Mutating a nanobody against phosphinothricin acetyltransferase

The target was phosphinothricin acetyltransferase, with this sequence: MPLTIRSAGEADAAACAAVYRPYVLDTAITFESDPPSDAEMARRIAAAVRSHAWLVAEDDGEIIGYAYAGPFAARPAYRWSCEVSVYLAVGRRRTGAGRALYRSLLPRLIDRGYRVAVAKTTLPNEASMGLHAALGFQLVGVHRNIGWKNGDWHDVAITQLDLVTDSEPPVEPC

The starting nanobody, numbered sequentially along its chain, was: DVQLQESGGGLVQAGGSLRLSCAASGSLLDMVTVGWWRQAPGKEREFVARIFFGTHIKLADSVKGRFTISIDSAENTLALQMNRLKPEDTAVYYCFAYFGRDYWGQGTQVTVSS

Every structure and binding effect described here was predicted, and none was measured.

The first mutant carried Y98E, in the binder's CDR3, and it scored far below the starting design, which remained the baseline. The tyrosine had only grazed the target's L161 and D162, yet with glutamate the model could not place the nanobody reliably. A negative charge beside the acidic D162 may have been unwelcome, and the ring may have mattered more than its light contact suggested.

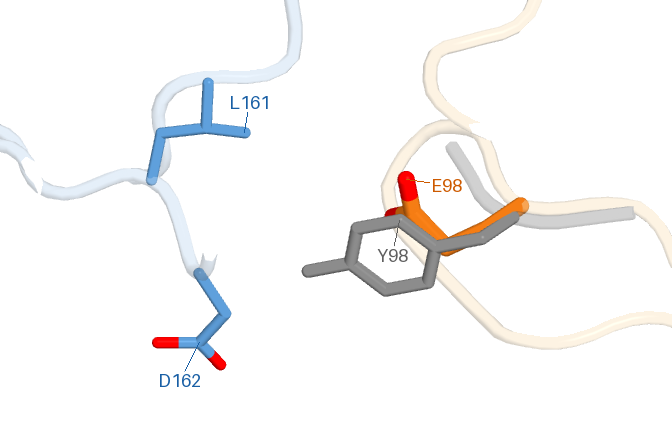
Y98E laid onto the earlier design's pose near L161 and D162, with the old side chain gray, the new one orange and target residues blue. In every panel, a dashed line is a polar contact in that particular model; the text counts only contacts that most of the models share.

The next mutant combined G54Q in CDR2 with Y98V, and computed binding went down sharply. The binder's G54 had just brushed the target's R103, and the mutant had no dependable pose to inspect. Glutamine could have restricted a loop that needed glycine's flexibility, or valine could have been too short to stand in for tyrosine.

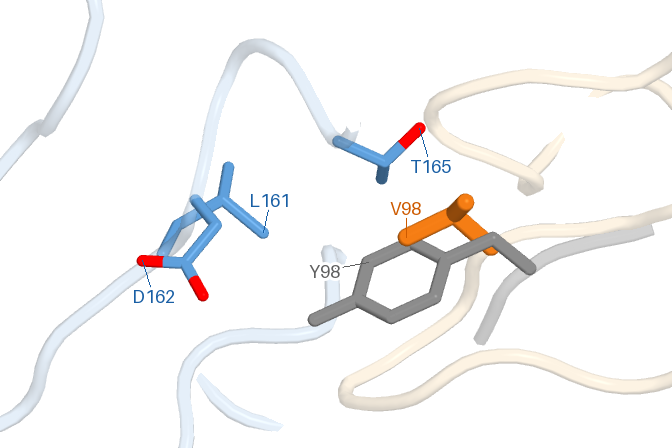
Y98V with the target's L161, D162 and T165.

With F53W and F99Y together, the nanobody was much less likely to bind, by the model. In CDR2, F53 had rested against the target's R103, L106 and L135, with its backbone hydrogen-bonded to R103. In CDR3, F99 had covered the target's A134, L135 and G136. Both replacements were larger and somewhat more polar, and no trustworthy pose emerged. Either might have fitted poorly.

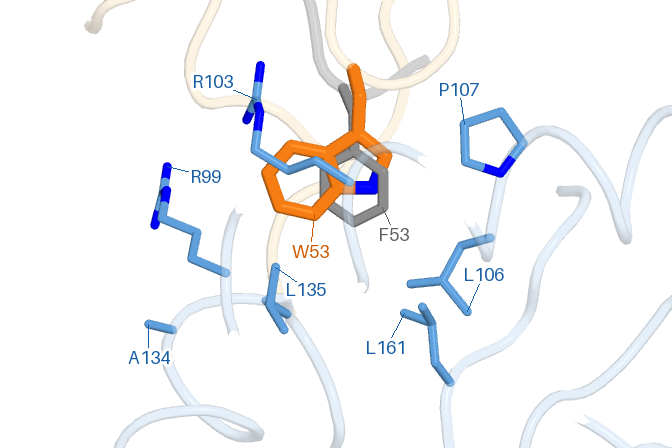
F53W among target residues including R103, L106 and L135.

F96Y, in CDR3, left computed binding about where it was. Phenylalanine had lain against the target's T165, whereas tyrosine made only glancing contact. This site apparently tolerated a hydroxyl without offering it anything useful, and the baseline kept F96.

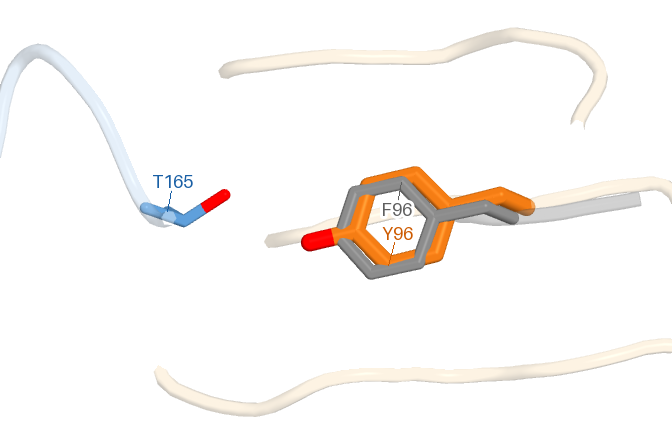
F96Y beside the target's T165.

F52Y, in CDR2, scored roughly level with the baseline. The phenylalanine had sat on a nonpolar helical patch formed by the target's L106, P107 and I110, and tyrosine held on to I110 alone. The binder's K58 gained a salt bridge to the target's D111, while its F53 left L135 and its F96 left T165. The gain and losses may have cancelled, and the mutation was not kept.

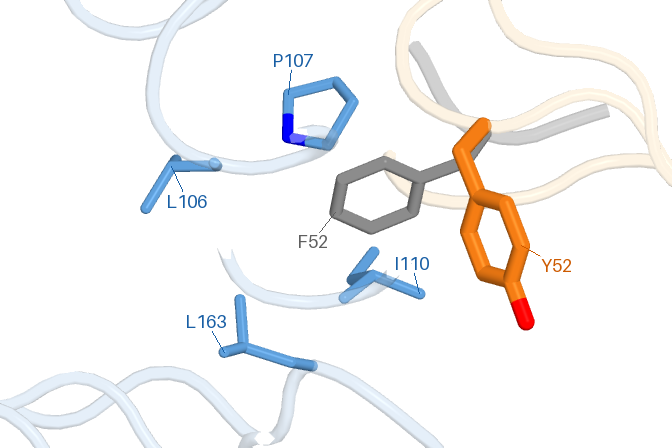
F52Y with the target's L106, P107, I110 and L163.

F52R made the modelled interaction weaker. Arginine abandoned the nonpolar patch and hydrogen-bonded to the backbone of the target's D162 and L163, and the pose shifted. New contacts formed, including the binder's F53 against I110, but its D30 lost a salt bridge to the target's R99, its V32 left L161, and F53 lost its backbone bond to R103. The new polar bonds seemed a poor exchange for a ring on a hydrophobic surface.

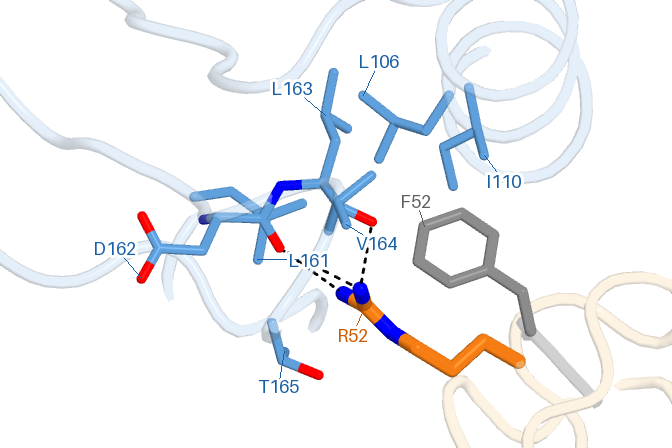
F52R with target residues including L106, I110, D162 and L163.

H56Y in CDR2, paired with G100N in CDR3, scored far below the baseline. The histidine had leaned on the target's P107 and D111 and hydrogen-bonded to D111, while the glycine had skimmed the target's Q138. The mutant's placement was uncertain. Tyrosine may have been too long to reproduce the histidine's bond, but the loss of glycine could equally have been responsible.

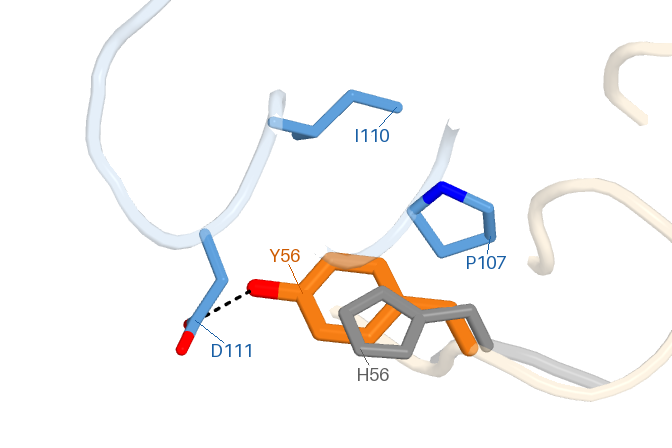
H56Y near the target's P107, I110 and D111.

Computed binding went down steeply for G54N with F99L, and again the model settled on no convincing pose. One mutation added a side chain close to the target's R103. The other replaced the flat ring over the target's A134, L135 and G136 with a smaller, branched group. This mutant could not separate their effects.

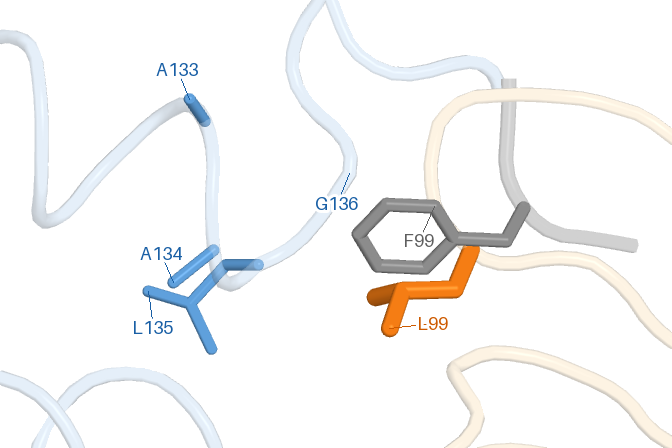
F99L with the target's A133, A134, L135 and G136.

T55D in CDR2 and D102E in CDR3 together made the modelled interaction stronger, and this mutant became the baseline. Position 55 had no lasting contact with the target before or after. The longer glutamate at 102 just reached the target's T165, and the binder's F53 lost its contact with L135. These contacts did not explain the gain, and neither mutation could be credited alone.

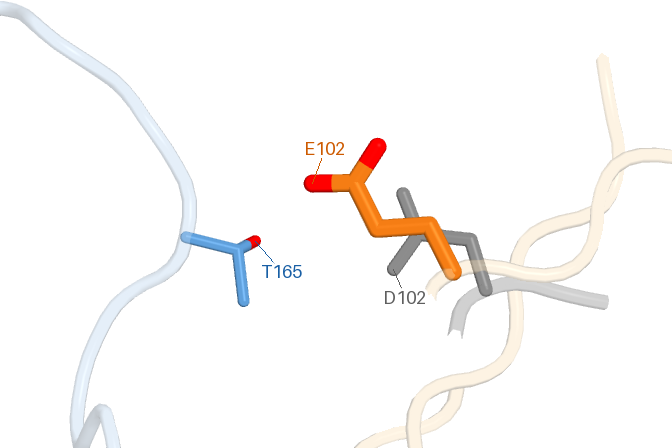
D102E near the target's T165.

V32L in CDR1, combined with F52L, left the nanobody far less likely to bind, by the model. The valine had nestled against the target's L161, and the phenylalanine against L106, P107 and I110. Although both positions stayed hydrophobic, no reliable pose remained. Shape probably mattered at one or both, since leucine added bulk at 32 and removed the flat face at 52.

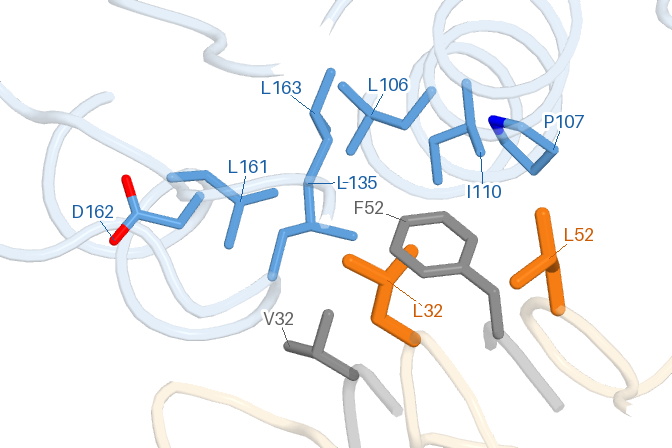
F52L and V32L with target residues including L106, P107, I110 and L161.

Y98R sent computed binding down by a wide margin. In this baseline the tyrosine rested on the target's T165. Arginine kept that contact, pressed against D162 and hydrogen-bonded to its backbone, so the contacts alone gave no reason for the drop. Since a positive charge had fared badly here, as a negative one had, tyrosine's uncharged ring looked like the important feature.

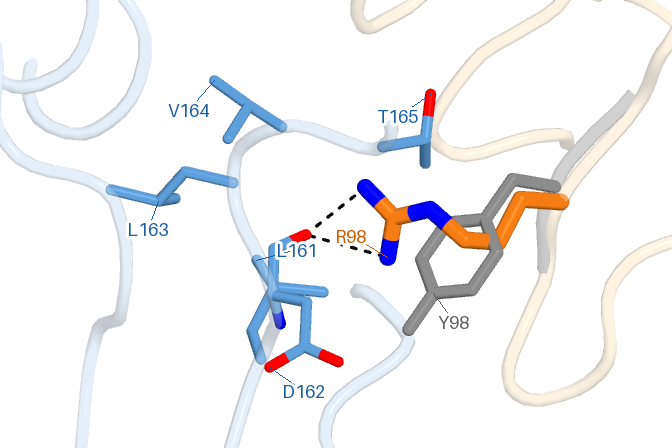
Y98R beside the target's stretch from L161 to T165.

F53L with D55T, which restored the original threonine, scored far below the baseline. Leucine kept the backbone bond to the target's R103 and still lay against R103 and L106, while position 55 again had no stable contact. Leucine may have filled the site less well than a ring, but the contacts did not show it, and undoing T55D could also have contributed.

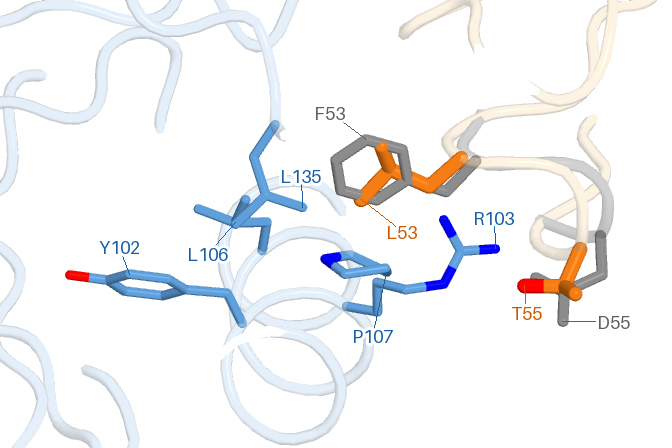
F53L among the target's Y102, R103, L106, P107 and L135.

For Y98K with F99W, the modelled interaction got much weaker. These neighbouring CDR3 rings had covered the target's T165 and its A134 to G136 stretch, respectively, and the mutant could not be positioned with any certainty. Lysine repeated the exchange of a ring for a charge at 98, while tryptophan may have been too bulky at 99.

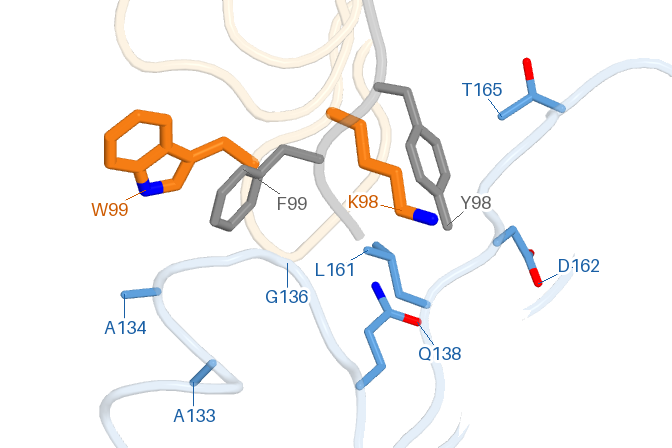
F99W and Y98K with target residues including A134, G136, D162 and T165.

R50N in CDR2, together with F99D, brought computed binding down heavily. The arginine had grazed the target's I110, and asparagine grazed T165 instead. Aspartate at 99 gave up the ring's packing and only brushed the target's G136 and Q138, plausibly because a small charged group suited that largely nonpolar surface poorly. The binder's W37 met the target's T165, its F47 met D166, and its K58 formed a salt bridge with D166, but these additions did not compensate.

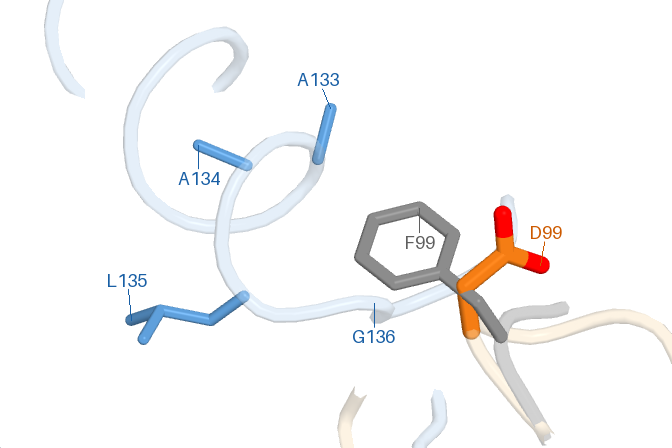
F99D with the target's A133, A134, L135 and G136.

R50Q with F53L was also much less likely to bind, by the model. Glutamine lightly touched the target's L163 and T165 in place of I110. Leucine retained its packing and backbone bond with the target's R103 but lost L106, and the binder's F99 slipped off A134. The same W37, F47 and K58 contacts appeared as in the previous mutant, suggesting that removing R50 let the nanobody lean toward T165 and D166. Its share of the loss could not be isolated.

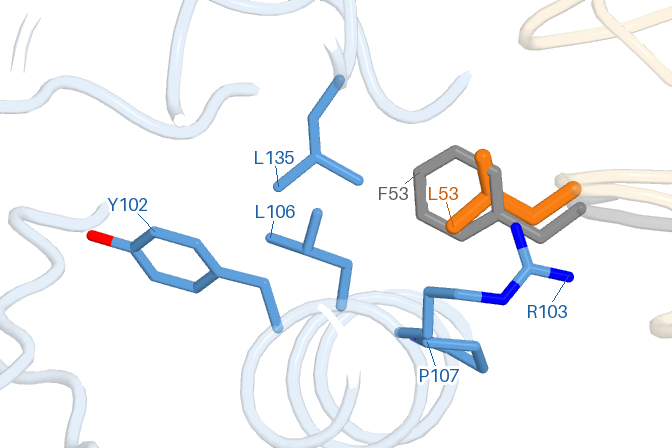
F53L, from the mutant also carrying R50Q, near the target's R103, L106 and L135.

F99L on its own scored far below the baseline. Without the phenylalanine over the target's A134, L135 and G136, the model found no credible pose. Hydrophobicity alone was therefore not enough. A broad, flat ring probably suited this spot because alanine and glycine leave the target's backbone exposed.

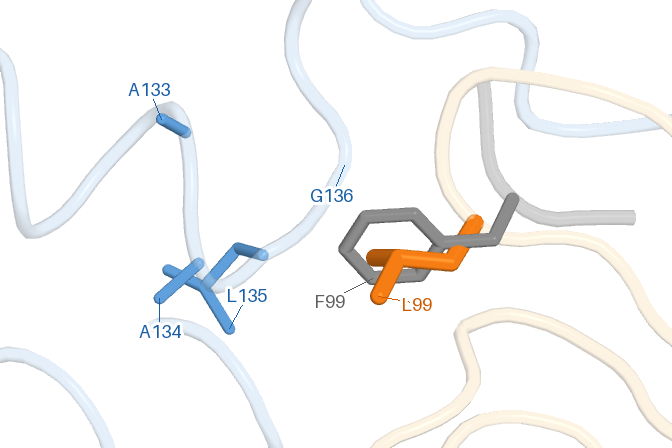
F99L as a single mutation, beside the target's A133 to G136.

With F53Y, computed binding went up, and the mutant became the baseline. Tyrosine preserved the backbone bond to the target's R103 and the packing against R103 and L106. It also restored contact with L135 and hydrogen-bonded to that residue's backbone. The likely explanation was that the ring kept its nonpolar seat while the added hydroxyl found a polar partner at the end of a target helix.

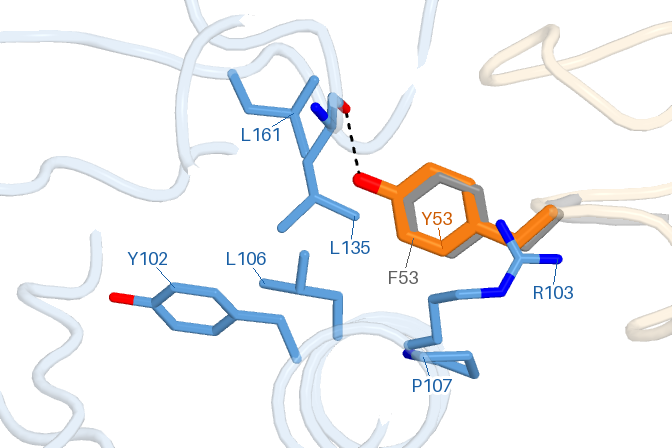
F53Y among target residues including R103, L106, L135 and L161.

G100L made the modelled interaction far weaker. Glycine had scarcely met the target's Q138, whereas leucine lay against G136 and Q138 and formed a backbone hydrogen bond to Q138. However, the binder's Y98 lost both the packing and the hydrogen bond it had with the target's D162 in this baseline. The added bulk may have reshaped CDR3 at the expense of a more valuable contact.

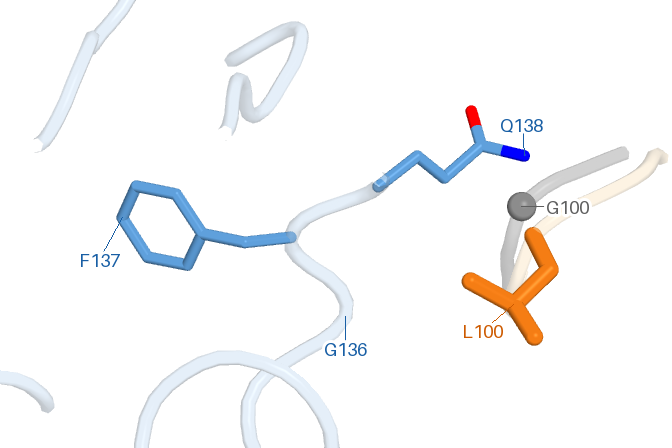
G100L with the target's G136, F137 and Q138.

The best design overall carried F53Y, T55D and D102E. It scored far above the start, with moderate confidence in its predicted interface, and its sequence was: DVQLQESGGGLVQAGGSLRLSCAASGSLLDMVTVGWWRQAPGKEREFVARIFYGDHIKLADSVKGRFTISIDSAENTLALQMNRLKPEDTAVYYCFAYFGREYWGQGTQVTVSS

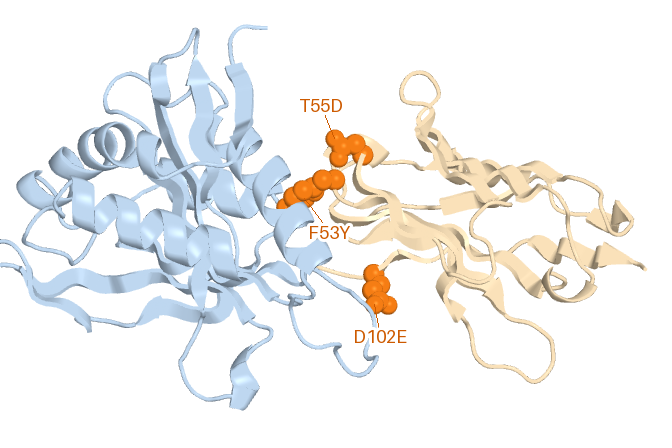
The final complex, with the target pale blue, the binder pale orange and the side chains of F53Y, T55D and D102E as orange spheres.

On this target, the predictions favored an interface carried by aromatic residues in CDR2 and CDR3. In CDR2, they favored a ring at 52 over the target's L106, P107, I110 and L163, with phenylalanine and tyrosine about equal. At 53 they preferred tyrosine, which packed against the target's R103, L106 and L135 and bonded to the L135 backbone. In CDR3, they favored Y98 against the target's D162 and T165, F99 over A134 and G136, and either phenylalanine or tyrosine at 96 near T165.

The binder's V32 on L161 and its H56 bonded to D111 completed the interface, although these, like R50 and G54, were changed only in pairs. D55 and E102 helped as a pair, for reasons the contacts left unclear. The predictions argued against charges at 52 or 98, leucine at 99, and bulk at G100. New contacts repeatedly failed to raise computed binding when they came at the cost of an existing ring's fit.